Designing a minibinder against CheX

The target is the chemotaxis protein CheX from Zetaproteobacteria: MHFNEEDVNRIVTDIWTTILDLEIEQVQDVVALPPGQRSMVGCIQIAGEWQGAVTLFCPDSLVRKSAASMFGMSEDEVSEEEMQDTLGELTNMTAGNINTLLPQGCTISLPSVAEGIDYKITIPGGRITTQLGFMCEGEPMIAAIMERV

The starting design is a 92-residue minibinder: VELPPEDSREVRLRQLLPPGESLLAFVHDPESGELRPAEPFVSDDSDPDVIVYELYVRVPKSVPRPVLYFELPADAADREFWERVREELRRR

Predicted complex (target, then binder):
């Protein structure tokens, strides 16, 4: 095993607190986003001796709050492009920190960002091997690590 | 057949890639088992080192949780796997 739930929890919570200065804590019961709610997924694929993906699943409202913090602006001023850039960057930072725990020579992709209602994203052959739920500023968020089998 | 906007919902994807790399995407309806290709387009190529691809997938509201599969080519094994997926699609 290259990393565990405690590693992922530390990585995600450190990013949210240090970069965004937002309150975040891991929760035992992974809270699914309510059906019909718009949500975004940031995805970074990892290639090399270990293959998989790092995903962050966030309601649009949380991504907007995160973007407001990252760009130092009010939520009302955040554009759709800024939301996409923010989630892409947060996912990139998360994946980059996970990559430090993987075998040498693993590379991370440039970000994918999806948005919609009641959808799922996966990579071919991907299986979720680590999934953590968080509450951030009163909103649920999921971090899921997929390993390609 | 194209669905009217009021009877469907849209999933959007934005992917950044280096030049010369490609995005393969498929939409899976887990209830019917249907798997169809989704065609990305270049939305921004102003930076010579980064191509922005976008994809809009319109899905009937009756499909509860469409699954978007996508892959970035990494090596020959990945491409061989995707060739098998494409062959499966042709047989359907």
């Amino acid at each position: 095993m290259h990393f565990n739930e405690e590693d992922v929890n530390r990585i995600v919570t450190d990013i949210w607190t240090t970069i965004l200065d937002l309150e975040i804590e891991q929760v035992q019961d992974v809270v699914a986003l309510p059906p019909g709610q718009r949500s975004m997924v940031g995805c970074i694929q990892i290639a090399g001796e270990w293959q998989g993906a790092v995903t962050l699943f966030c309601p649009d409202s949380l991504v907007r709050k995160s973007a407001a913090s990252m760009f130092g602006m009010s939520e009302d001023e955040v554009s759709e492009e800024e939301m996409q850039d923010t989630l892409g960057e947060l996912t990139n930072m998360t994946a980059g920190n996970i990559n430090t725990l993987l075998p040498q020579g693993c590379t991370i992709s440039l970000p994918s960002v999806a948005e919609g209602i009641d959808y799922k994203i996966t990579i071919p052959g991907g299986r979720i091997t680590t999934q953590l739920g968080f509450m951030c500023e009163g909103e649920p968020m999921i971090a899921a690590i997929m390993e390609r089998v | 057949v194209e669905l009217p906007p009021e009877d469907s919902r849209e999933v959007r994807l934005r992917q950044l890639l280096p030049p010369g790399e490609s995005l393969l995407a498929f939409v899976h309806d887990p209830e019917s088992g249907e798997l169809r290709p989704a065609e990305p387009f270049v939305s921004d190529d102003s930076d010579p080192d980064v191509i922005v691809y976008e994809l809009y997938v319109r899905v009937p509201k009756s499909v509860p949780r469409p699954v978007l599969y996508f892959e970035l080519p990494a090596d020959a094994a990945d491409r061989e796997f995707w060739e098998r997926v494409r062959e499966e699609l042709r047989r359907r």

The site consists mainly of the target's stretch from S109 to P124, with Q45, R148 and the helical residues E80, Q84 and D85 nearby. The binder's first strand pairs with the target's backbone from P111 to E115, and its sixth strand pairs with K120 and T122. All structures and binding effects here are computed, and only experiments could confirm them. Each variant is built on and compared with the best design so far, called the incumbent.

1. The binder's R12 and R14, in the first strand, form salt bridges with the target's E80 and D85. Could R12->Y with R14->W boost affinity? No, predicted binding falls, and the starting design stays. Both new rings lie against the target's Q84, and the backbone pairing survives, but the salt bridges are gone. Aromatic contact seems a poor replacement for positive charge beside this acidic patch.

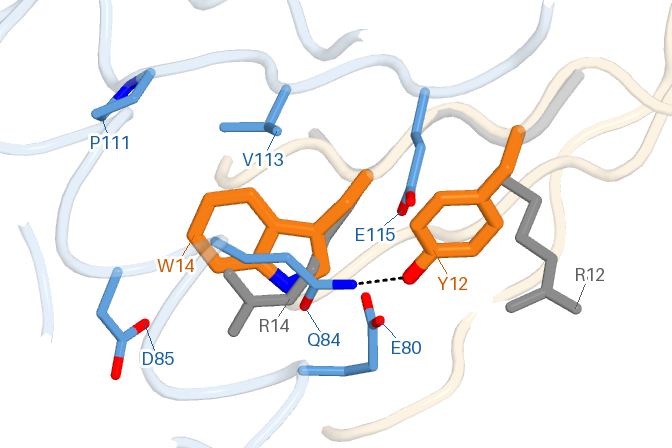
R12->Y and R14->W near the target's E80, Q84 and D85, with old side chains in gray, new ones in orange and target residues in blue. Dashes in these pictures mark polar contacts in a single prediction; a bond that most other predictions lack is treated as absent in the text.

2. The binder's F70, in the sixth strand, rests against the target's C43, S112 and I121, while helical E88 has no lasting contact. Are F70->I and E88->D likely to make the binder stickier? Yes, it is predicted to be stickier, and this variant becomes the incumbent. I70 gives up C43 and S112, keeps I121 and gains a backbone hydrogen bond to the target's Q45. D88 stays clear of the target. A compact, beta-branched side chain may suit this strand, although the substitutions are not tested separately.

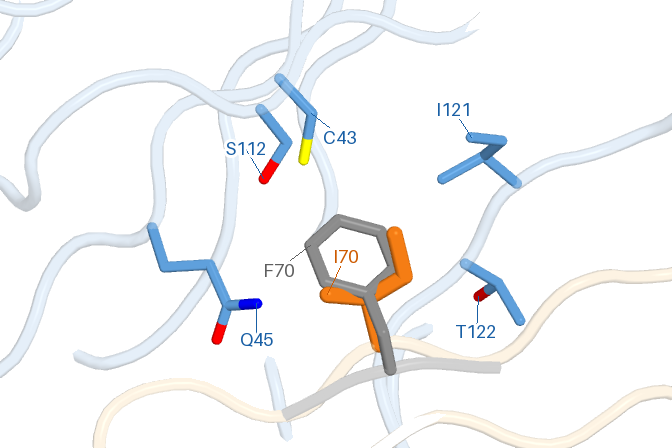
F70->I among the target's C43, Q45, S112, I121 and T122.

3. The binder's R12 now bridges to the target's E80 and E115, and loop residue R65 leans on Y119 and K120. True or false: R12->D with R65->T strengthens binding. False; predicted binding is far weaker, and the variant is dropped. No reliable bound arrangement emerges. An aspartate facing glutamates would plausibly turn attraction into repulsion, though T65 may contribute.

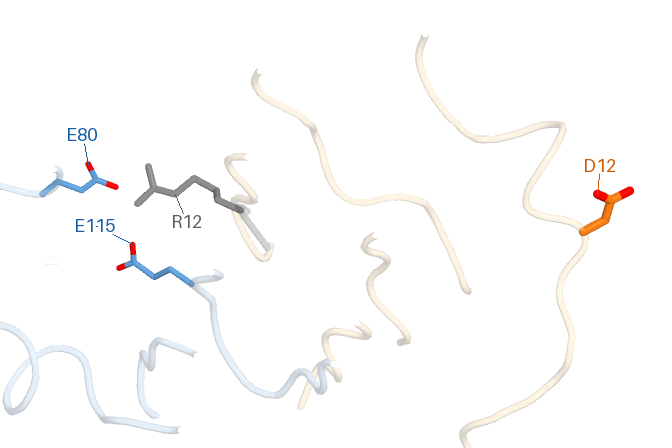
R12->D, overlaid on the incumbent's pose, beside the target's E80 and E115.

4. The binder's L16 touches the target's L110 and pairs with the backbone of P111, while I70 contacts I121 and Q45. Could L16->F with I70->Y raise affinity? No, modelled binding declines, so the incumbent stands. F16 covers L110 and P111, and Y70 reaches C43 and hydrogen-bonds to S112. However, the bond to Q45 disappears, as does the one from the binder's Q15 to S112. The larger rings may displace useful polar contacts.

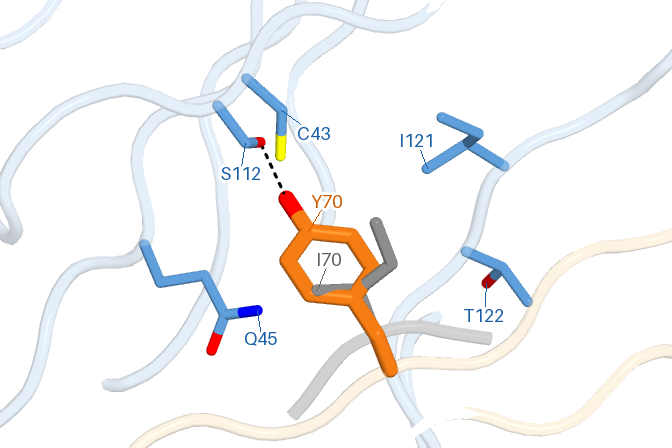
I70->Y with the target's C43, Q45, S112 and I121.

5. The binder's R9 hydrogen-bonds to the target's backbone at I117 and D118, and L16 sits by L110 and P111. Are R9->L and L16->W likely to tighten binding? No, the computed grip is much looser, and neither is kept. L9 has no stable contact, and W16 still touches L110 but loses the backbone pairing with P111. Leucine's side chain cannot donate hydrogen bonds and tryptophan may be too bulky, so the first strand probably loosens at both ends.

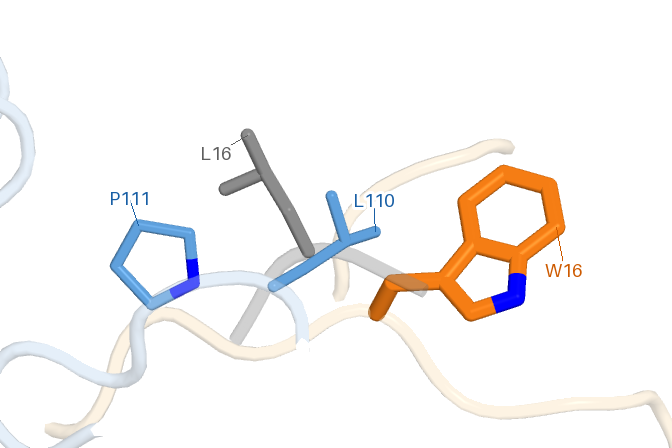
L16->W next to the target's L110 and P111.

6. The binder's I70 lies against the target's I121 and bonds through its backbone to Q45 and T122, while helical D78 has no regular partner. True or false: I70->N with D78->F improves binding. False; the prediction is far worse, with no dependable placement on the target, and the incumbent remains. Polar asparagine may fit this largely nonpolar spot badly, or F78 may disturb the binder itself.

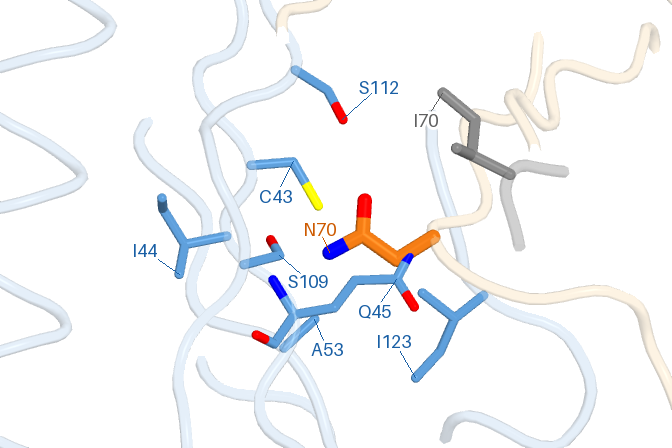
I70->N, overlaid on the incumbent's pose, near the target's C43, Q45, S112 and I123.

7. The binder's E10 only grazes the target's E115 and G116, while R12 forms salt bridges with E80 and E115. Could E10->S with R12->D boost affinity? No, expected binding drops steeply, and the variant is discarded. Again the complex has no convincing geometry. The same result with a different companion substitution points to D12 as the likely cause.

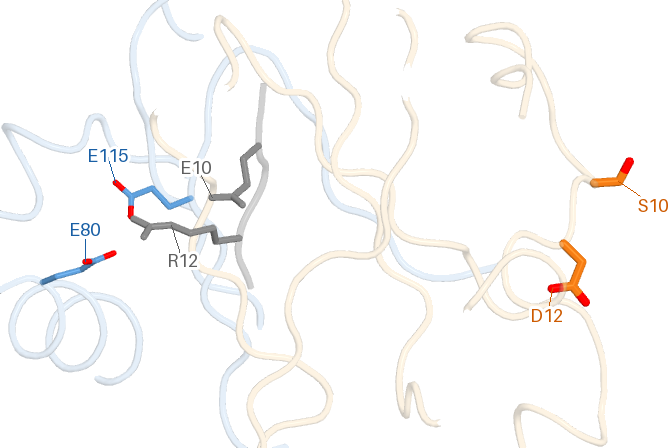
E10->S and R12->D, overlaid on the incumbent's pose, near the target's E80 and E115.

8. The binder's R14 bridges to the target's D85, and L68 pairs with the backbone of K120 and T122. Are R14->S and L68->V likely to make the binder stickier? No, it is predicted to be far less sticky, and both are rejected. Where it would sit becomes uncertain. Serine lacks arginine's reach and charge, and variant 1 also suffers when R14 goes, but V68 could share the blame.

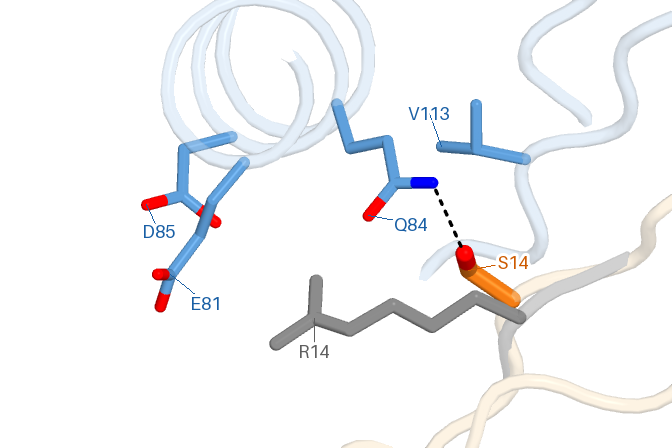
R14->S facing the target's E81, Q84, D85 and V113.

9. The binder's L13 touches the target's A114, and Q15 hydrogen-bonds to S112 and the backbone of L110 and P111. True or false: L13->I with Q15->K strengthens binding. False; modelled binding is much weaker, so the incumbent holds. I13 keeps A114, and K15 keeps L110 and S112 but misses P111. Elsewhere, the binder's E71 loses its salt bridge to the target's R148, and R65 leaves Y119 and K120. Glutamine's amide may fit better than lysine's amine, but the local changes hardly explain so large a drop.

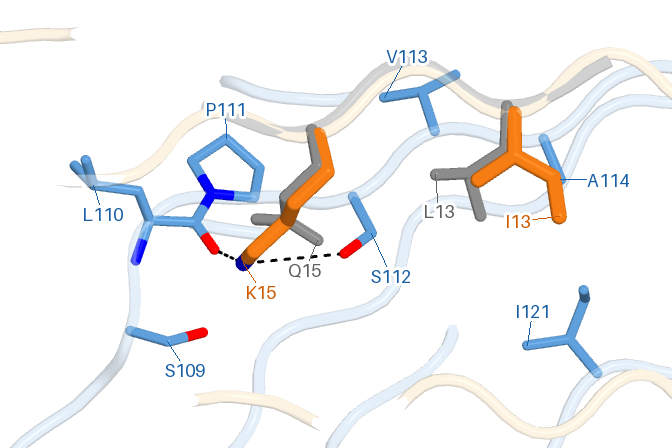
L13->I and Q15->K along the target's L110, P111, S112 and A114.

10. The binder's V11 rests on the target's Y119, and loop residue A74 has no persistent contact. Could V11->I with A74->N increase affinity? Yes, predicted binding improves, giving a new incumbent. I11 stays on Y119, and N74 just brushes the target's A47. The binder's R14, L16 and Y69 pick up contacts with Q84, P111 and I123, respectively. Isoleucine's extra carbon may fit the tyrosine ring more snugly, though either substitution could be responsible.

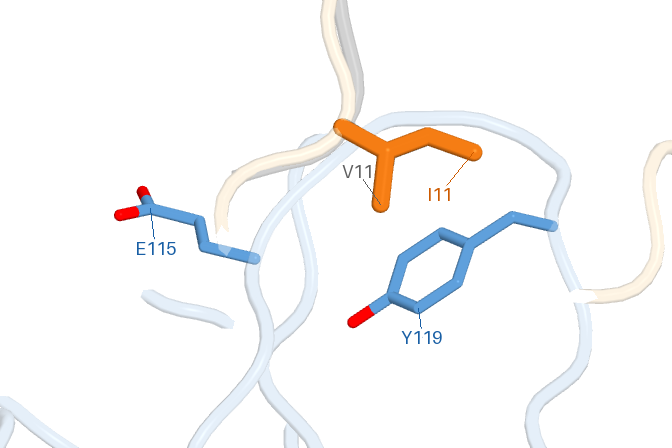
V11->I beside the target's E115 and Y119.

11. The binder's F41 and P60, in the fourth and fifth strands, make no sustained contact with the target. Are F41->Y and P60->A likely to tighten binding? No, computed binding is about the same, and the incumbent is retained. Neither new side chain engages the target, which probably accounts for the level result.

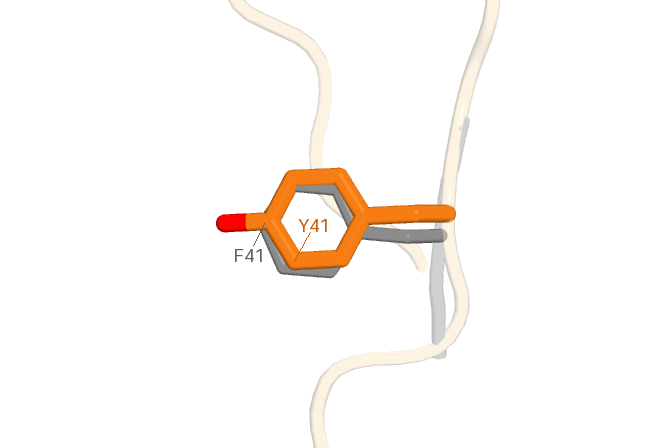
F41->Y, with no target residue close enough to be drawn.

12. The binder's V67 lies against the target's K120 and T122, and loop residue L72 against Q45. True or false: V67->D with L72->E improves binding. False; predicted binding is far weaker, and the pair is set aside. D67 gains a salt bridge to K120 and a hydrogen bond to T122, but E72 only skims Q45, S109 and L110, and the binder's I70 loses its bond to Q45. Aspartate generally favors strands less than valine does, and the new polar contacts may not repay the lost nonpolar ones.

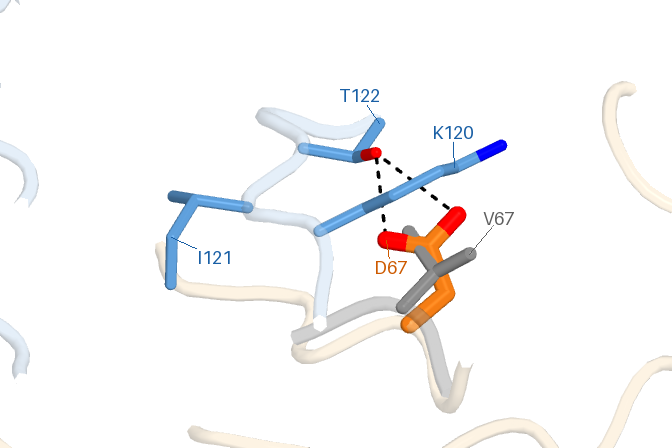
V67->D with the target's K120, I121 and T122.

13. The binder's P66 touches the target's Y119 and pairs with the backbone of K120, while helical F81 contacts P124, G125 and R148. Could P66->V with F81->L boost affinity? Yes, binding is expected to strengthen, and this variant takes over as incumbent. V66 adds a backbone hydrogen bond with the target's D118, and L81 keeps only P124. Unlike proline, valine has a backbone NH to donate, so the gain plausibly comes from longer strand pairing, though L81 may help.

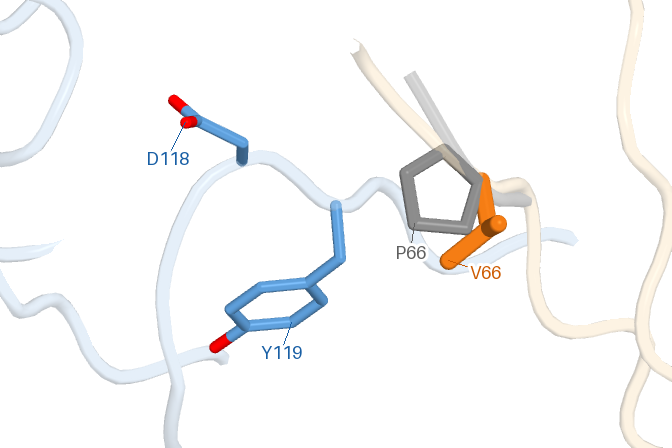
P66->V beside the target's D118 and Y119.

14. The binder's V66 pairs with the target's D118 and K120, and V67 touches T122. Are V66->P and V67->I likely to make the binder stickier? No, the model makes it less sticky, so the incumbent stays. P66 returns to Y119 and I67 reaches K120 as well as T122, but the backbone bond to D118 is lost. This supports the value of a free NH at position 66, although I67 prevents a clean comparison.

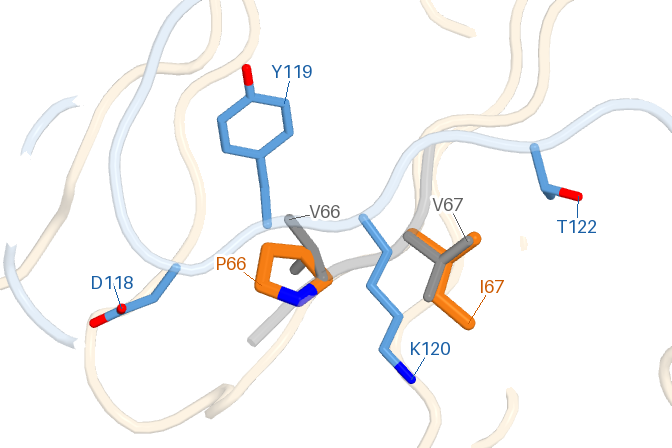
V66->P and V67->I along the target's D118, Y119, K120 and T122.

15. The binder's L13 touches the target's A114, and I70 bonds through its backbone to Q45 and T122. True or false: L13->W with I70->K strengthens binding. False; predicted binding is far weaker, and neither is adopted. W13 spreads over S112, A114 and I121, while K70 touches C43 and loses the bond to Q45. Crowding by tryptophan and a charge in nonpolar surroundings are both plausible causes.

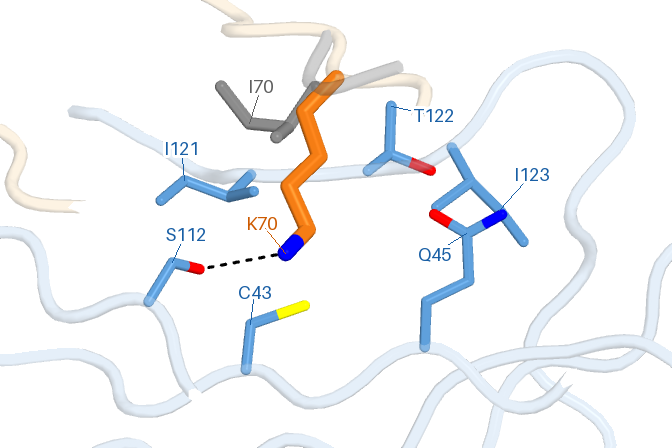
I70->K among the target's C43, Q45, S112, I121 and T122.

The best design is variant 13, which carries V11->I, P66->V, F70->I, A74->N, F81->L and E88->D. Its modelled interface is confident, and it is predicted to bind far better than the starting design.

Its sequence is: VELPPEDSREIRLRQLLPPGESLLAFVHDPESGELRPAEPFVSDDSDPDVIVYELYVRVPKSVPRVVLYIELPNDAADRELWERVREDLRRR

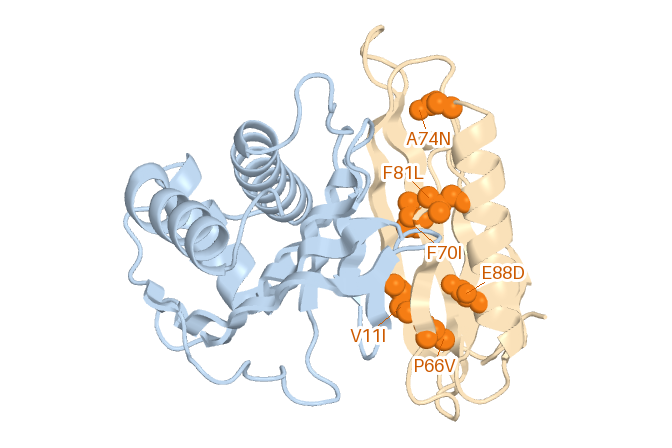
The whole final complex, with the target in pale blue, the binder in pale orange and side chains that differ from the start as orange spheres.

Since every variant pairs two substitutions, preferences at single positions remain inferences. The predictions favor a binder whose strands pair with the target's backbone from P111 to E115 and from D118 to T122, with valine rather than proline at binder position 66. They favor arginines at binder positions 12 and 14 facing the target's E80 and D85, R9 and Q15 for hydrogen bonds to the target's backbone, and E71 opposite the target's R148. Moderate-sized aliphatic side chains suit the rest: the binder's I11 on Y119, L13 on A114, L16 on L110, V67 on T122, L68 on I121, I70 and L72 by Q45, and L81 on P124. The predictions argue against aspartate at binder position 12, bulky rings at 12, 13, 14 or 16, aromatic or polar residues at 70, and acids at 67 and 72 together, even when such changes add contacts.